A binder for this site on the DUF306 domain-containing protein faces a problem of mixed chemistry. The site is a stretch of strands and neighbouring loops where leucine, valine and glycine lie among polar and charged residues. Covering the nonpolar surface releases water, but covering the polar groups takes water away from them, and that cost has to be repaid.

The target sequence is: MQKSFIALLGACVMALTGCTEKSPADDLAGEAAKNLQGTSWQLVSSEPSAKDEENCENLPPVMDFLDDSKVAGNLGCNLFNTTYTQEGKKFSFAPAATTRRMCSPDAMKLEGKLLNMLQATRYLTQNEKGLMFWDENGKLLAQYEPEKAGQCQ

The starting design, a helical minibinder of 85 residues, is: QDYGLSKEEAEILFYYLMFRALKKMGMKYDAEPGNFEKMLKEVKSMSEEELMERLAFFYNLLKDNPFLAKLFIRFALFLIREKNQ

Computed backbone of the complex, before any changes:
Amino acid sequence: MQKSFIALLGACVMALTGCTEKSPADDLAGEAAKNLQGTSWQLVSSEPSAKDEENCENLPPVMDFLDDSKVAGNLGCNLFNTTYTQEGKKFSFAPAATTRRMCSPDAMKLEGKLLNMLQATRYLTQNEKGLMFWDENGKLLAQYEPEKAGQCQ
Amino acid sequence: QDYGLSKEEAEILFYYLMFRALKKMGMKYDAEPGNFEKMLKEVKSMSEEELMERLAFFYNLLKDNPFLAKLFIRFALFLIREKNQ
């Protein structure tokens, strides 16, 4: 048992190193994001945006890049403000400051997921469709698209 | 809730609303540290008539979005309170 356990751990480590030890930045879809300042983005959602646009209360959360390090936006319920650092694809947010109003349970759940996304982000890439935020392991956390004209603007 | 905004919350609203407003006007936003504090100082120095004219301008710019309009009203009430202190 103990010899087999040690051998399994050794083989597992070697297999993990051989199978999983690739830089996440090399495998991430898209290029390093550029020219973020002055741009606005909205969360990509699977839910119908037409109903949300008509009501203007359940709009996709937005993210606005104000200057070279400041970000403002909304999390569906509360607004947030933070800063970011960027070097190539490496990207992270500072802890966000938020407003503190109460919303529906679903809106508060979305806010919690987005706050976790901000905290966990370690890479940002961009392609023709928009922005992709990735964690330290290269797992996609969220996608944002350019803010659509005509939605409750 | 009508408890009024804290100064910290008002600063968050300031950057969000001002960027949204400037973007609708096609203008570049230059958010330097302390821009919120400079705006507060200007509000205290202007007449009440000047303040209300500026608030009306921005409200009309944002009013088609009920979410932004609601946020702007809360921010405007904060500014009026600050002016009267």

At the start, the binder meets the target mainly through helix 1, with smaller contributions from a loop and helix 4. Each round mutates the working design, meaning the best variant so far, and is judged against it. All structures and effects come from computation, not from experiment.

In round 1, introducing R20K into the binder is predicted to weaken binding. R20, on helix 1, forms salt bridges with the target's D64 and E147. Lysine keeps the charge but lacks the broad guanidinium group, which may be better at spanning two carboxylates. The mutant cannot be placed reliably on the target, so its contacts are unknown. R20 stays.

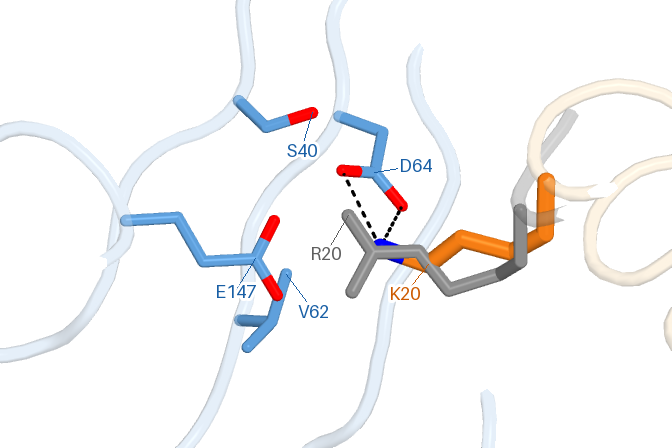
R20K near target S40, V62, D64 and E147, with the old side chain in gray, the new one in orange and the target's residues in blue. Throughout, dashed lines are the polar contacts of just the one model drawn; the text counts only contacts that most of the models share.

In round 2, the computed verdict on A31P is reduced binding. A31 lies in a binder loop and only grazes the target's D67, so there is little direct contact to lose. Proline restricts the backbone and might distort the loop, but the mutant yields no trustworthy pose against which to check that idea. Alanine is retained.

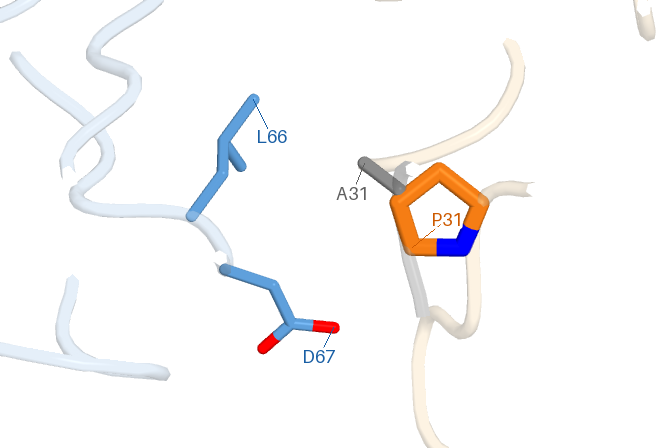
A31P beside target L66 and D67.

Round 3 tries L71E, which is predicted to be beneficial relative to the working design. On helix 4, L71 rests against the target's L79. Glutamate preserves that contact and adds a salt bridge to the target's R101, the probable source of the gain. Elsewhere, binder F67 settles against target N74, while binder N65 stops packing against target C152. L71E enters the working design.

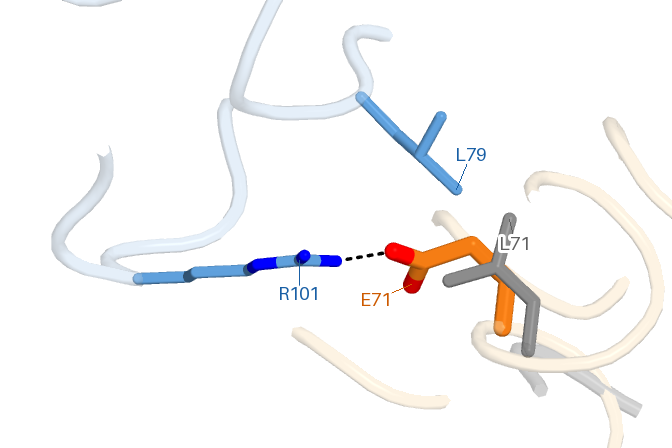
L71E with target L79 and R101.

If L68E is introduced, as in round 4, binding is expected to improve greatly. Neither side chain at this helix 4 position holds a steady contact with the target. Elsewhere, backbone hydrogen bonds appear from binder I12 to target N81 and from binder A31 to target D67, while binder K23 loses a salt bridge to target E147 and binder K24 leaves target Q153. The binder may be seated a little differently, but the contacts do not explain so large a gain. L68E is carried forward.

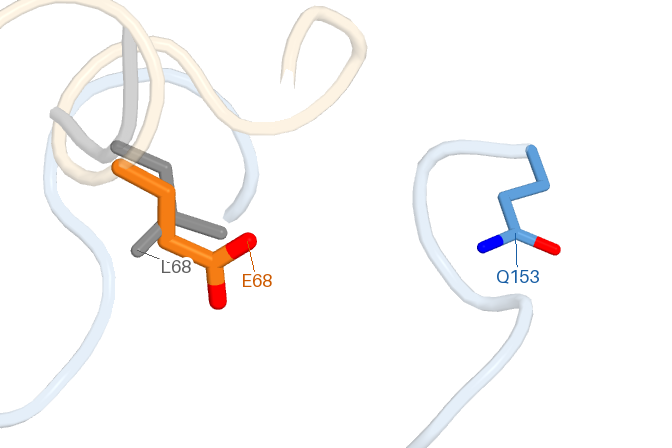
L68E shown with target Q153.

The predicted verdict on D30K, in round 5, is essentially unchanged binding. The binder's loop residue D30 sits near another negative charge, the target's D67. Lysine removes that pairing but hardly reaches D67, and binder Y16 loses its hydrogen bond to target N74. Water may already screen the repulsion, leaving little to gain. The working design keeps D30.

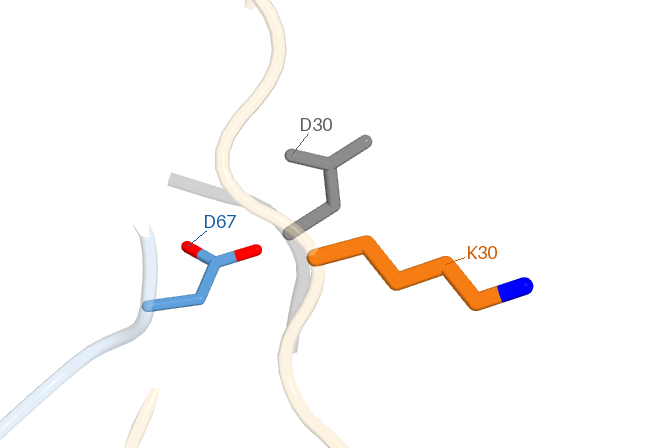
D30K next to target D67.

In round 6, I12L is modelled as detrimental to binding. From helix 1, I12 nestles among the target's L79, F80, N81, A97, T98 and T99. Leucine loses L79 and F80, along with the backbone hydrogen bond to N81. The two residues are isomers, so shape is the likely cause: isoleucine branches closer to the backbone and seems to fit this surface better. I12 remains.

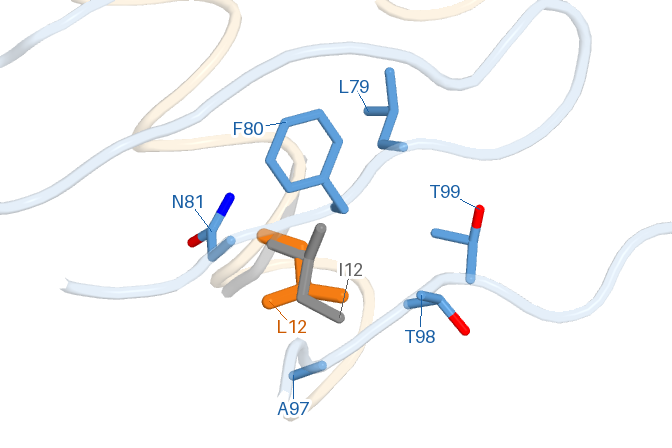
I12L among target L79, F80, N81, A97, T98 and T99.

With K70F introduced in round 7, binding is expected to stay about the same. The binder's K70, on helix 4, lies near the similarly charged R101 of the target. Phenylalanine lies against that arginine instead, while binder Y16 loses touch with target A72. The exchange looks attractive locally, yet it brings no net gain and is not adopted.

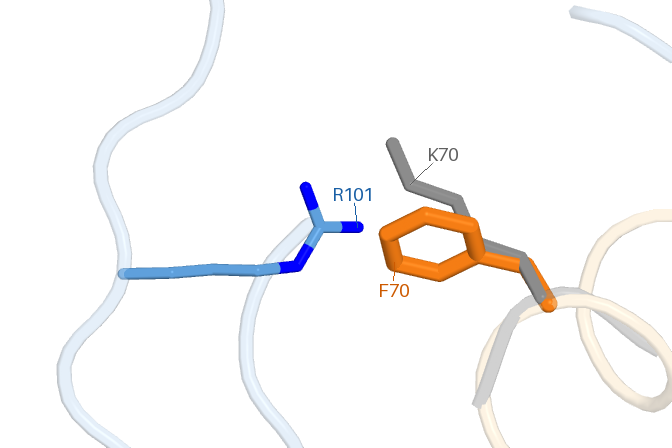
Binder mutation K70F beside target R101.

Round 8 pairs F19N with K70N, and the computed verdict is little change in binding. F19, on helix 1, covers the target's G38, D64 and L66. Asparagine keeps the L66 contact and hydrogen-bonds to D64, although binder Y29 comes away from L66. Binder N70 removes the charge near target R101 and finds no lasting partner. A polar contact may be substituting for ring packing, but the two mutations could also offset each other. Neither is kept.

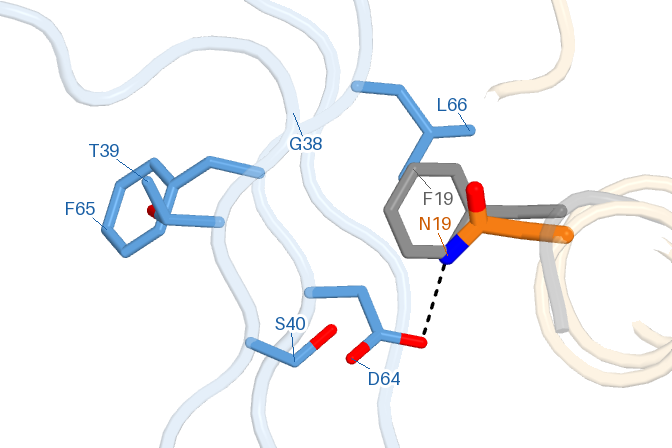
F19N with target G38, D64, L66 and their neighbours.

Y15F, in round 9, is predicted to be neutral for binding. Both rings reach from helix 1 to the target's L66 and K70, and phenylalanine also meets its N81. The hydrogen bonds from binder Y16 to target N74 and from binder A31 to target D67 disappear. The hydroxyl of Y15 seems dispensable, but removing it offers no advantage, so tyrosine stays.

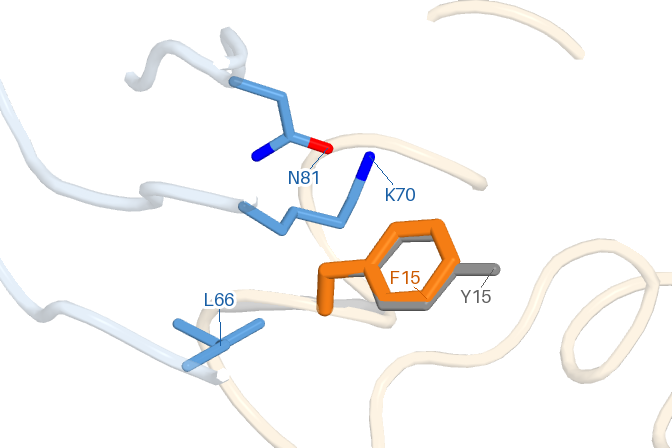
Y15F against target L66, K70 and N81.

When round 10 introduces E71I, predicted binding weakens. Isoleucine still touches the target's L79 but cannot form the salt bridge to R101. Binder I12 also loses its hydrogen bond to target N81, and binder Y16 its contacts with target V62 and A72. Both leucine and isoleucine now rank below glutamate here, which strengthens the inference that the charge matters. E71 is retained.

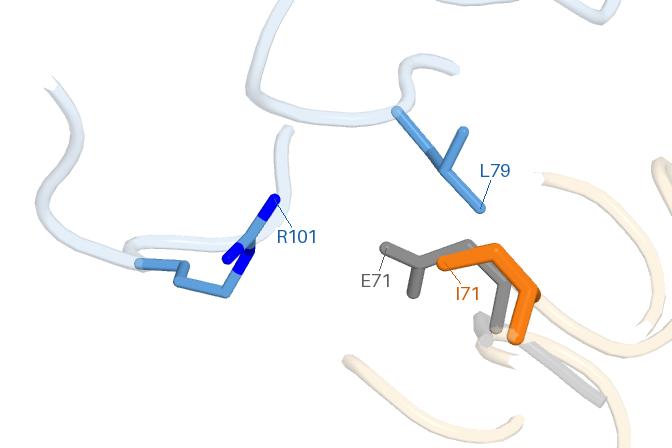
E71I with target L79 and R101.

In round 11, the computed verdict on F19S together with R20N is sharply reduced binding. S19 hydrogen-bonds to the target's D64 but gives up G38 and L66. N20 only brushes D64, losing both salt bridges and the contact with target V62. Binder K23 takes up pairing with D64 and E147, evidently without making up the loss, and binder I12 and Y16 shed contacts too. Rounds 1 and 8 make R20N the stronger suspect, though this pair cannot settle the matter. Both mutations are dropped.

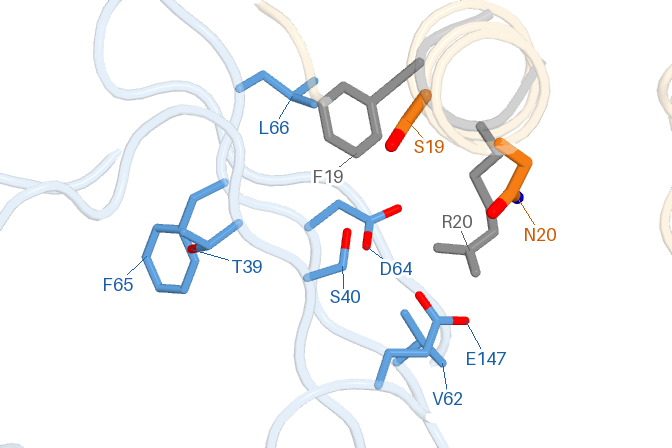
F19S and R20N with target residues including V62, D64, L66 and E147.

Round 12 combines E9L and Y29R, a pair predicted to be detrimental to binding. E9, on helix 1, lies against the target's T99 and hydrogen-bonds to the backbone of R100. Leucine cannot make that bond and merely skims T98 and T99. In the binder loop, R29 abandons tyrosine's contact with target L66 for glancing ones with N35, Q37 and G38, and binder E32 replaces A31 against target L66 and D67. Either mutation could be responsible, and neither is carried forward.

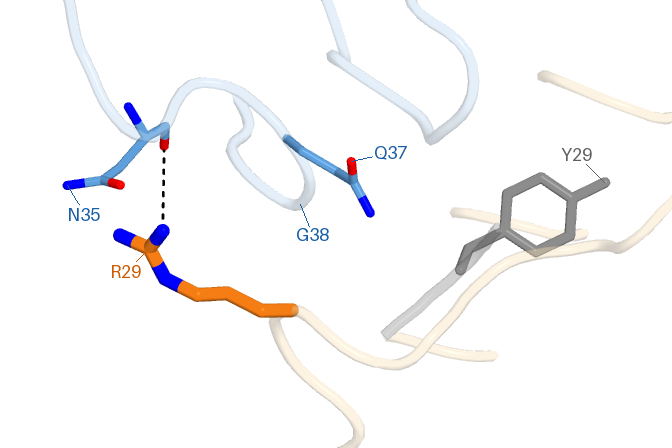
Y29R near target N35, Q37 and G38, with the old binder superimposed on the new pose.

If F19Q and N65Q are introduced, as in round 13, binding is expected to remain much the same. Q19 holds none of the ring's contacts steadily, and loop position 65 only grazes the target's L59 with either amide. The pose shifts, however: binder E9 moves from target T99 and R100 to N81 and A97, binder L5 reaches A97, and binder I12 leaves target L79. Similar outcomes can thus conceal different interfaces. The working design is unchanged.

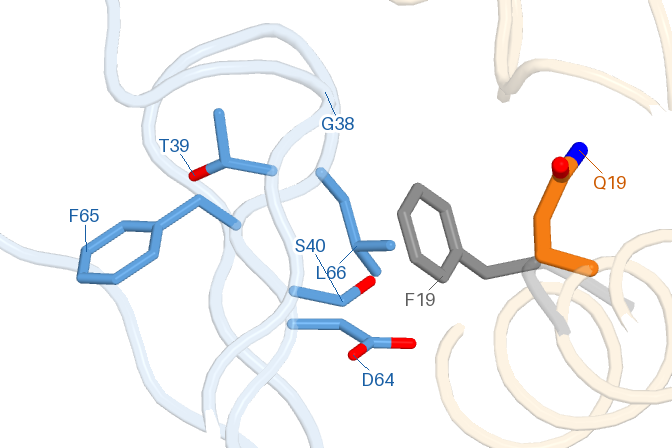
F19Q shown with target G38, S40, D64 and L66.

In round 14, Y15D with K70Y is modelled as neutral for binding. D15 trades ring packing on the target's L66 and K70 for a salt bridge to that lysine. At the binder's own position 70, tyrosine replaces a like-charge approach to target R101 with packing. These gains may be cancelled by the missing ring at position 15 and by contacts lost at binder I12 and Y16. The pair is set aside.

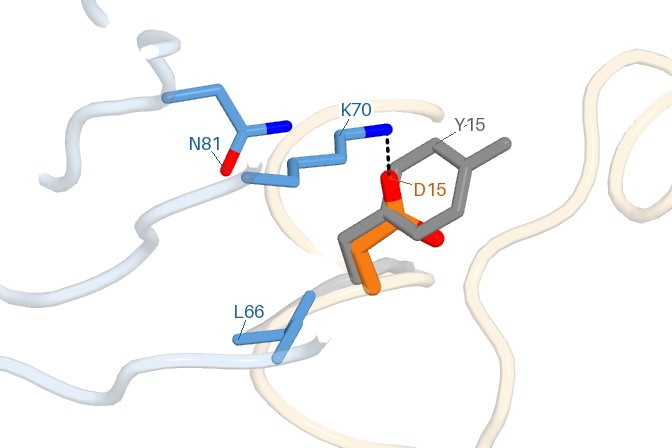
Y15D with target L66, K70 and N81.

The predicted verdict on Y16S, in round 15, is greatly reduced binding. Y16 extends from helix 1 across the target's V62, A72, G73 and L79 and hydrogen-bonds to N74. Glycine has no side chain, so G73 probably leaves room for a ring to lie close to the strand. Serine loses all these contacts and bonds to target N81 instead, while binder I12 loses its own bond there. A new salt bridge from binder K23 to target E147 does not compensate. Y16 stays.

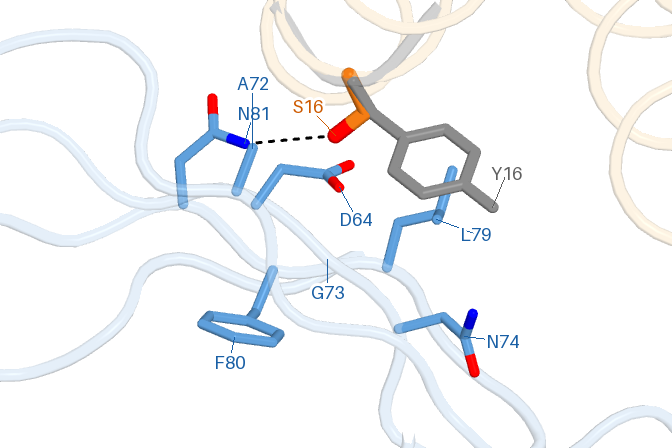
Y16S with target A72, G73, N74, L79, N81 and nearby residues.

Round 16 makes L13A and Y29F, which together are predicted to benefit binding. On helix 1, alanine keeps only a trace of leucine's contact with the target's L79. In the loop, F29 rests on target L66 as tyrosine did. Binder D30 no longer crowds target D67, but binder A31 loses its hydrogen bond to D67 and binder Y16 its contact with target A72. These changes offer no clear explanation, and neither mutation can be credited alone. Both are kept.

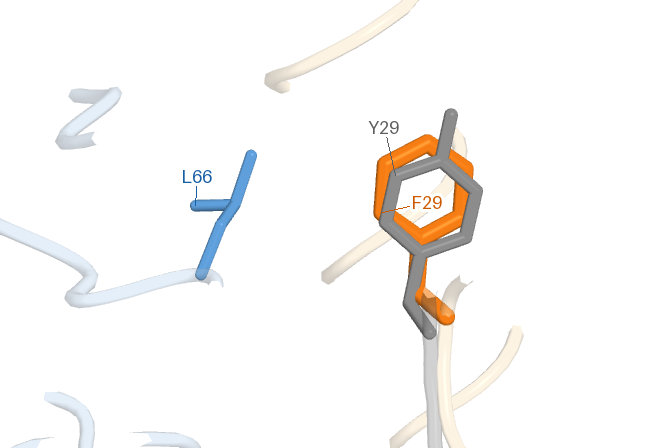
Y29F against target L66.

The best design overall carries L13A, Y29F, L68E and L71E, and is predicted to bind far better than the start, with a confidently modelled interface. Its sequence is: QDYGLSKEEAEIAFYYLMFRALKKMGMKFDAEPGNFEKMLKEVKSMSEEELMERLAFFYNLLKDNPFEAKEFIRFALFLIREKNQ

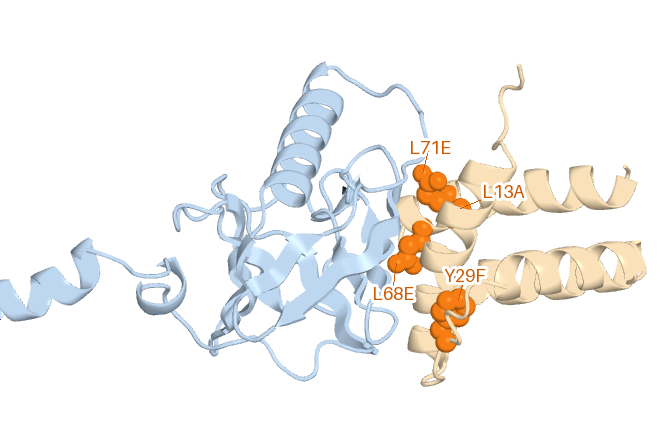
The final complex, with the target in pale blue, the binder in pale orange and the side chains that differ from the start as orange spheres.

Against this target, the predictions favor a binder anchored by helix 1: isoleucine at position 12 to fit among target L79, F80 and A97 to T99, a large ring such as tyrosine at 16 over target G73, and arginine at 20 to pair with target D64 and E147. On helix 4, they favor glutamate at 71, facing target R101, and glutamate over leucine at 68, although that gain is unexplained and E68 ends up near the like charge of target E147. Binder E9, A13 and F29 have support only from paired mutations.

Binder positions 15, 19, 30 and 70 appear more tolerant, with the evidence for 19 again coming from pairs. The predictions argue against leucine at 12, serine at 16, lysine or probably a short amide at 20, proline at 31, and an aliphatic residue at 71. At the anchoring positions, they favor keeping a side chain's shape as well as its charge or hydrophobicity.